Side-chain recognition between a minibinder and a PAS domain

The site on the PAS domain S-box protein of a Gammaproteobacteria bacterium posed a familiar chemical problem: how to cover exposed hydrophobic side chains while accommodating the charged and polar groups among them. The binder, a helical protein of 67 residues, had to do this across both a strand surface and an adjoining helix. All structures and binding effects described here came from computation, and none was measured.

Target sequence: MNYSQEFENISDLIHNASVGIHFVNSDGIIIYANSTELEMLGYTEGEYIGHHTSEFQLEDHILCDMMTRLGQQETLKNYPAKVKAKQGVKYVLFNSTAYFKDEKFVHTRCFAADIYKPVYDAFVSHSEYFK

Starting binder sequence: MSLFSKSGGSRKEYKREILLDMSEDEEFKELLDDYIFGESGLSLEESIEKLSSIYKRFEKKKREELQ

In silico complex, binder last:
């Protein structure tokens, strides 16, 4: 087997995945973002990683709801959100989980899929998160 | 029709859906954390085999749903 090509495929699965991926720590700081997320949002690493996630969320109450649910060990599935990209508002679906150690929240694993506004509107309309 | 912006076709949407399905898998979550933080005790070969196995499992499931 060609291990060099398989190794590149694994890197492509994560760093160059077809969706954005980022981790947020217990202080709300973005501690990892893949190249797909950076390109999607138009930020450099220095503009994004090391910054508080609230800098990139358009709606503070939505960020609060997401973090509260993740802090209670809830998985977020296709949670629709608006984010502040460098070029303006982008619409995303978040699929997120959290890591806990000794029952303490450590970090999130957030998968961000950019979507068209009509798709965002449809998810908001049918979302259990926005009752 | 694609539900995602920047969709280049059904193949890219297919892979995106597989990855999103994998995002909740316990084995994948552990592998992802280890990759990001460099904390794995696995060799490169073991990590490749593990990730490939997870991906194939979800790809097979997706194919069966689509027939």
């Amino acid at each position: 087997m060609n291990y060099s090509q398989e190794f590149e495929n694994i890197s492509d699965l994560i760093h160059n995945a077809s969706v954005g991926i980022h981790f947020v720590n217990s202080d709300g700081i973005i501690i990892y973002a893949n190249s797909t997320e950076l390109e999607m949002l138009g930020y450099t690493e220095g503009e994004y990683i090391g910054h508080h996630t609230s800098e990139f969320q358009l709606e503070d109450h939505i960020l609060c709801d997401m973090m509260t649910r993740l802090g209670q060990q809830e998985t977020l599935k296709n949670y629709p959100a608006k984010v502040k990209a460098k070029q303006g508002v982008k619409y995303v679906l978040f699929n997120s989980t959290a890591y806990f150690k000794d029952e303490k929240f450590v970090h999130t694993r957030c998968f961000a899929a950019d979507i068209y506004k009509p798709v965002y509107d449809a998810f908001v309309s049918h979302s259990e998160y926005f009752k | 029709m694609s539900l995602f912006s920047k969709s280049g076709g059904s193949r890219k949407e297919y892979k995106r859906e597989i990855l999103l399905d994998m995002s909740e898998d316990e084995e994948f979550k552990e592998l992802l954390d280890d990759y990001i933080f460099g904390e794995s005790g696995l060799s490169l070969e073991e990590s490749i085999e593990k990730l490939s196995s997870i991906y194939k499992r979800f790809e097979k499931k997706k194919r069966e749903e689509l027939q």

In the starting model, binder helix 1 lay against target S18, V19 and F111. Helix 2 covered target I14, F23 and F111 and reached R109, while helix 3 ran along the target's N-terminal segment, including F7, I10 and L13. Each mutant carried one swap in the binder and was compared with the reference, meaning the best design up to that point.

1. The K29L mutant was predicted to bind more avidly than the starting design. In helix 2, the lysine had rested on target T97 and R109, bringing two positive charges together. Leucine kept both contacts and also reached target F111, so the gain plausibly came from exchanging repulsion for nonpolar packing. The binder's N-terminal loop also shifted, giving up the hydrogen bonds from its S5 to target D114. This mutant became the reference.

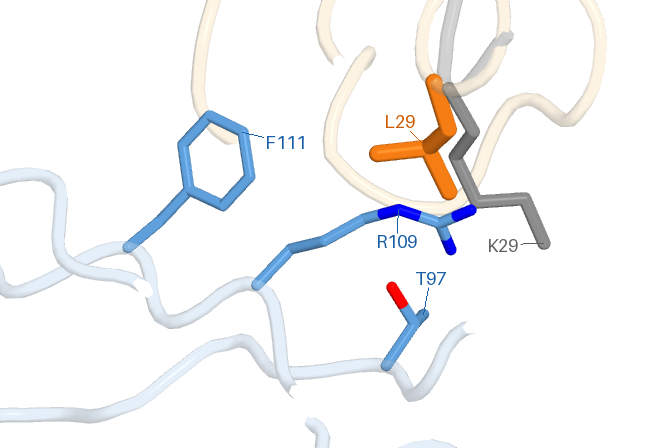
The K29L swap beside target T97, R109 and F111, with the old side chain in gray, the new one in orange and target residues in blue. Throughout, dashed lines are the polar contacts of just the one model drawn; only those that persist from model to model count as bonds in the text.

2. When L29Y was introduced, the prediction was much looser binding. Leucine had fitted against target T97, R109 and F111, whereas the tyrosine mutant could not be placed reliably on the target. The rigid phenol ring may have been too bulky for this space, although no dependable contacts were available to test that reading. Leucine stayed.

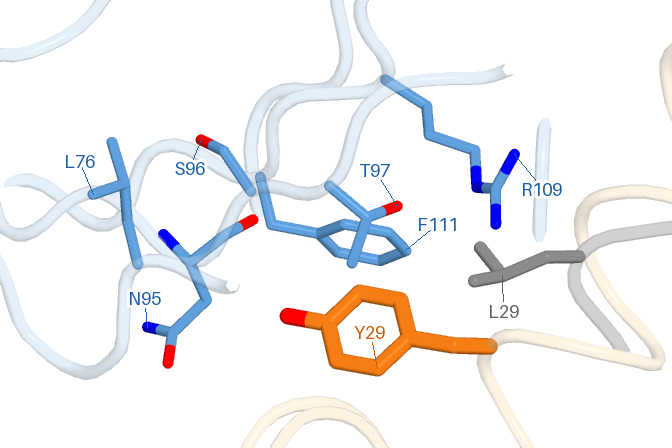
The L29Y swap, with target residues including N95, T97, R109 and F111.

3. For the L29M mutant, predicted binding deteriorated sharply. Again no trustworthy arrangement of the complex emerged in which to compare the new side chain with leucine. Methionine is nonpolar and similar in volume, but longer, unbranched and more flexible, which suggested that shape mattered here as well as hydrophobicity. The reference was unchanged.

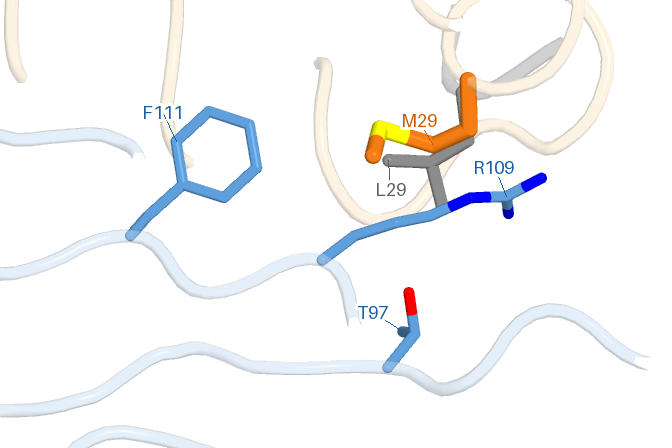
The L29M swap near target T97, R109 and F111.

4. The computed verdict on K12N was that binding held steady. This helix 1 position only grazed target S18, whether it held lysine or asparagine. Neither length nor positive charge appeared to matter at such a marginal contact, and the swap was not carried forward.

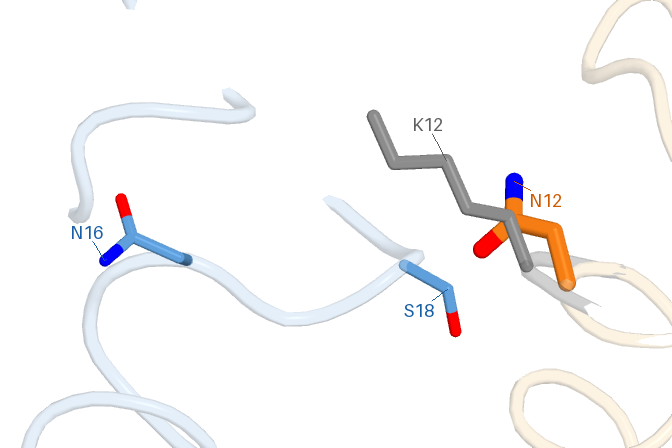
The K12N swap near target N16 and S18.

5. Modeling suggested that, upon L19S, the binder lost much of its affinity. From helix 1, the leucine had packed against target L13, A17, V19 and F111, and the serine mutant had no well-defined binding mode. A small hydroxyl-bearing side chain presumably could not replace leucine in this nonpolar cluster. Leucine was retained.

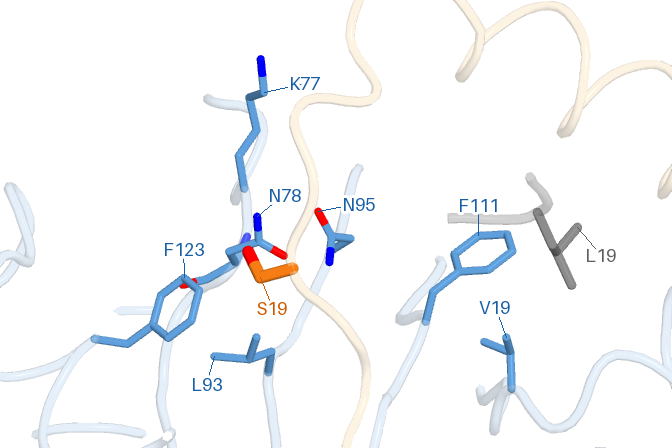
The L19S swap, with the mutant laid onto the earlier design's pose and target residues including V19, L93, N95 and F111.

6. Per the model, S47L probably enhanced recognition of the target. Neither serine nor leucine at this helix 3 position touched the target consistently, so direct contact did not explain the result. Nearby, binder E45 and I48 gained packing on target Y3, and farther off, binder K15 formed a salt bridge with target D12. The more hydrophobic side chain may have helped to settle helix 3. The design carrying K29L and S47L became the reference.

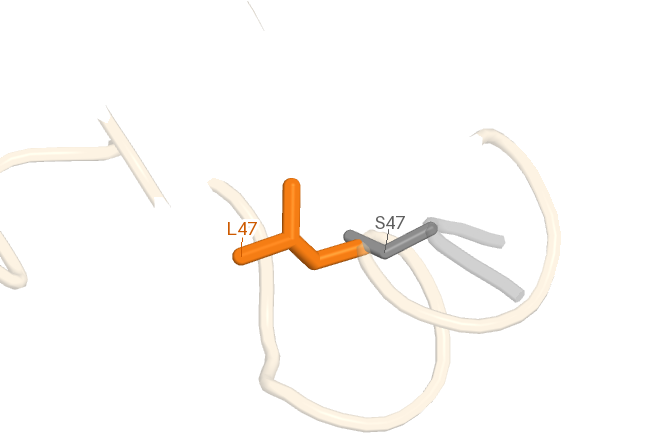
The S47L swap, with no target residue close enough to be drawn.

7. The L29M mutant, now made with L47 present, was likely to bind far less avidly than the reference. This time its contacts could be read: methionine touched target R109 and F111 but missed T97, and the adjacent binder F28 lost its packing on F111. A new salt bridge between binder E26 and target R109 evidently did not compensate. This supported the inference that the compact branch of leucine fitted the site better, and L29 remained.

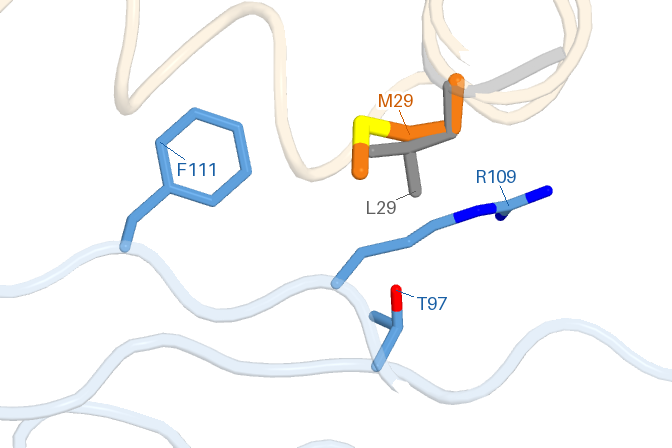
The L29M swap in the L47 background, beside target T97, R109 and F111.

8. With L44E introduced, the model pointed to tighter binding. The leucine in helix 3 had only brushed target Y3 and F7, while the glutamate packed on target I10. Binder L47 now reached I10 too, and binder L32 recovered a contact with target F111 that had lapsed with S47L. The carboxylate had no evident charged partner on the target, so the benefit may have come from a reseating of the helix. E44 joined the reference.

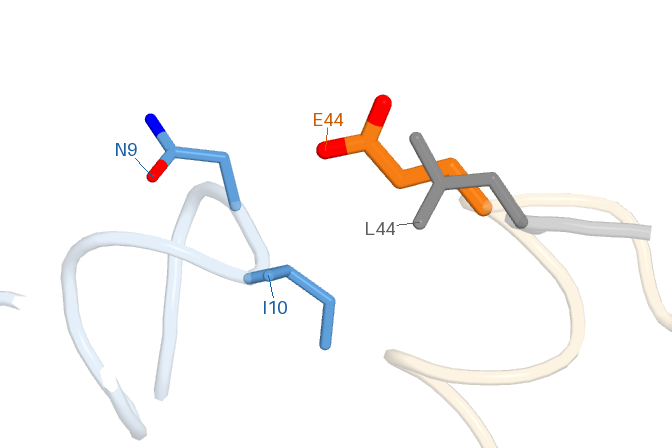
The L44E swap near target N9 and I10, with the old binder laid onto the new pose.

9. For the L32Y mutant, binding probably weakened. The leucine in helix 2 had packed on target I14, F23 and F111. Tyrosine kept the first two, added target I21 and hydrogen-bonded to the target's own Y32, but it lost F111. Binder Y35 and I36 also came away from target I10 and F23, respectively. The larger ring seemed to disturb more packing than its hydrogen bond repaid, and leucine was kept.

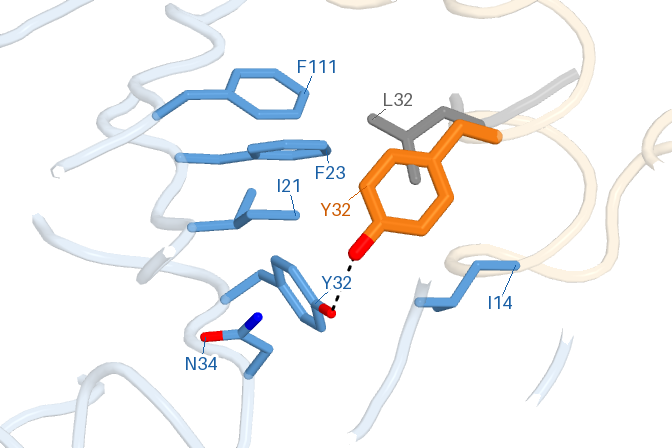
The binder's L32Y swap among target residues including I14, I21, F23, Y32 and F111.

10. For S52K, the verdict was no appreciable change in predicted binding. The serine in helix 3 had skimmed target Q5, E6 and F7, and lysine made similarly faint contact with target S4 and F7. The added charge formed no salt bridge despite the nearby glutamate, and the swap was set aside.

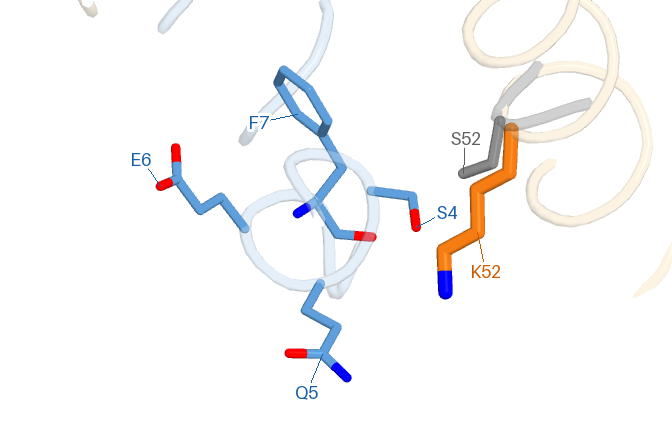
The S52K swap near target S4, Q5, E6 and F7.

11. Modeling indicated that S23K cost the binder a great deal of affinity. The serine in helix 1 had sat against target F111. Lysine kept that contact and added target N95, but binder L29 and L32 both lost F111, and binder L20 lost target V19. The long, charged side chain had apparently crowded the region where these leucines met the target. Serine stayed.

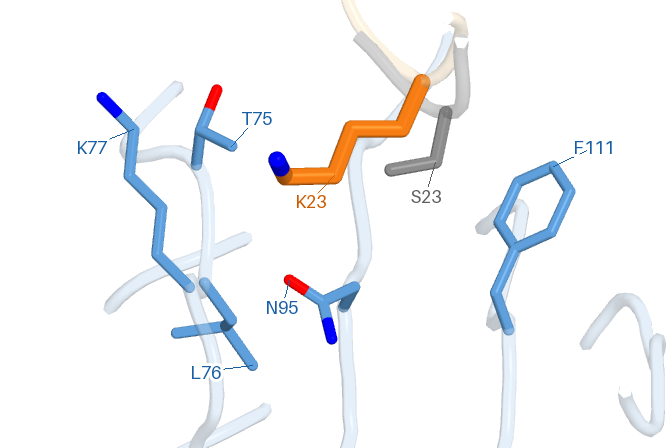
The S23K swap, with target residues including K77, N95 and F111.

12. According to the model, I48F probably strengthened recognition. From helix 3, isoleucine had touched target N9 and I10, while phenylalanine extended over F7, E8, N9, I10 and L13. Binder K15 also gained packing on target F7, although binder L51 lost target L13. The broad aromatic face seemed well suited to covering this stretch of the target, and F48 entered the reference.

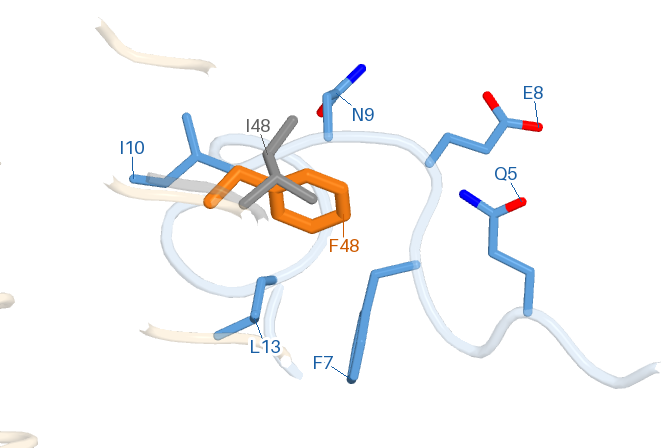
The I48F swap, with target residues including F7, E8, N9, I10 and L13.

13. The L47F mutant was expected to bind about as well as the reference. Leucine had packed on target I10, which phenylalanine touched only lightly. Binder L51 gained target I14 as binder Y35 lost it, and binder L32 lost target F111. Either hydrophobic side chain appeared serviceable at position 47, and leucine was left in place.

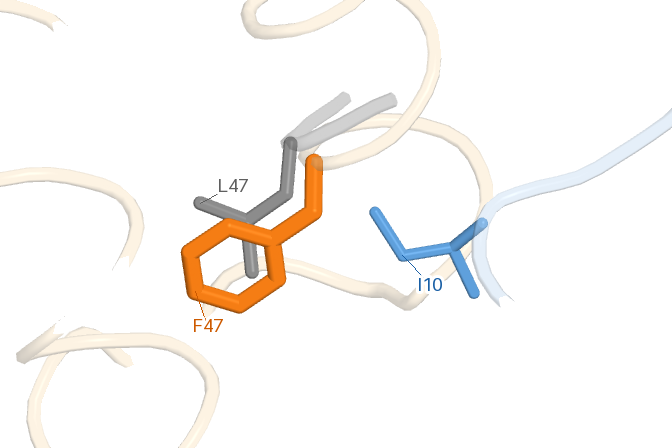
The L47F swap beside target I10.

14. Introducing R16Y gave looser binding in the model. The arginine in helix 1 had hydrogen-bonded to the target backbone at S18 and D114 and formed a salt bridge with D114. Tyrosine still packed on target S18 and A113, added V19 and made a hydrogen bond to S18 through its own backbone, but it did not engage D114. The extra packing was probably a poor exchange for the guanidinium group's polar bonds, and arginine was retained.

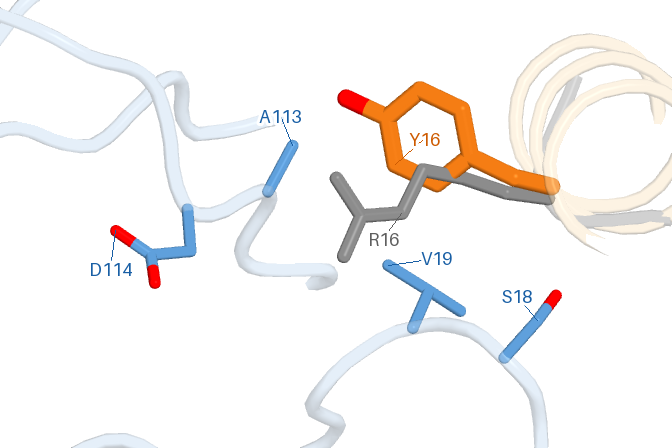
The R16Y swap near target S18, V19, A113 and D114.

15. For the F48R mutant, computed binding declined. Where phenylalanine had packed, arginine merely grazed target F7 through I10 and missed L13, and binder K15 lost its contact with F7. No salt bridge formed with target E8. Taken with the isoleucine result, this suggested that the position rewarded a broad nonpolar surface more than length. F48 stayed.

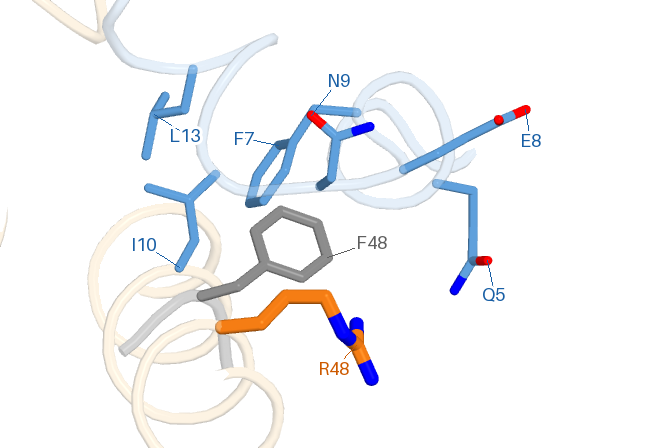
The F48R swap, with target residues including F7, E8, N9, I10 and L13.

16. The model's verdict on R11I was that binding remained about the same. The arginine in helix 1 had formed a salt bridge with target E6, whereas isoleucine had no persistent contact with the target. This ion pair apparently contributed little, as is common where water competes for the charges. The reference was kept.

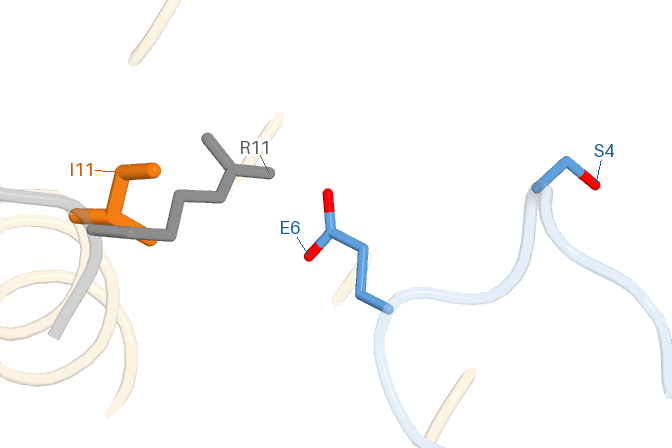
The R11I swap near target S4 and E6.

The best design was the mutant from paragraph 12, carrying K29L, L44E, S47L and I48F. It was predicted to bind far better than the starting design, and its interface was modeled with confidence.

Final binder sequence: MSLFSKSGGSRKEYKREILLDMSEDEEFLELLDDYIFGESGLSEEELFEKLSSIYKRFEKKKREELQ

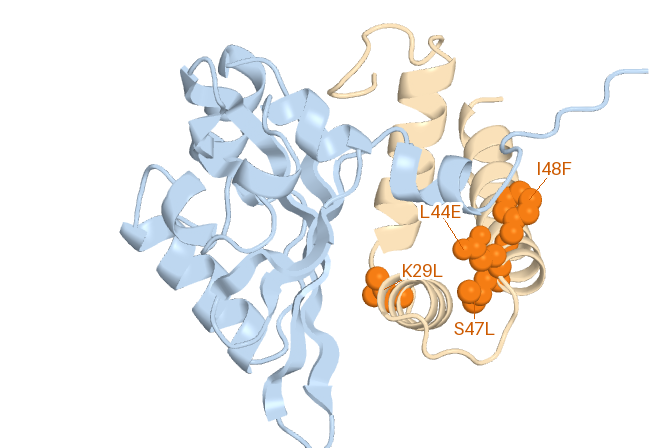
The whole final complex, with the target in pale blue, the binder in pale orange and the side chains that differ from the start as orange spheres.

The predictions favored a binder that packed closely around target I14, V19, F23 and F111. Leucine was preferred at binder positions 19, 29 and 32, with a small side chain at 23. The swaps to avoid were serine at 19, lysine at 23, tyrosine at 32, and lysine, methionine or tyrosine at 29. Binder F28, Y35, I36 and F37 extended this hydrophobic surface, but were never varied.

Against the target's N-terminal segment, the predictions favored phenylalanine at binder position 48 over isoleucine or arginine, a hydrophobic residue at 47, and glutamate over leucine at 44. Among the polar contacts, they favored keeping binder R16 paired with target D114, while the salt bridges from binder E24 to target K77 and from binder D33 to target R109 went untested. Binder positions 11, 12 and 52 each tolerated the one swap tried, and so appeared to offer the most freedom.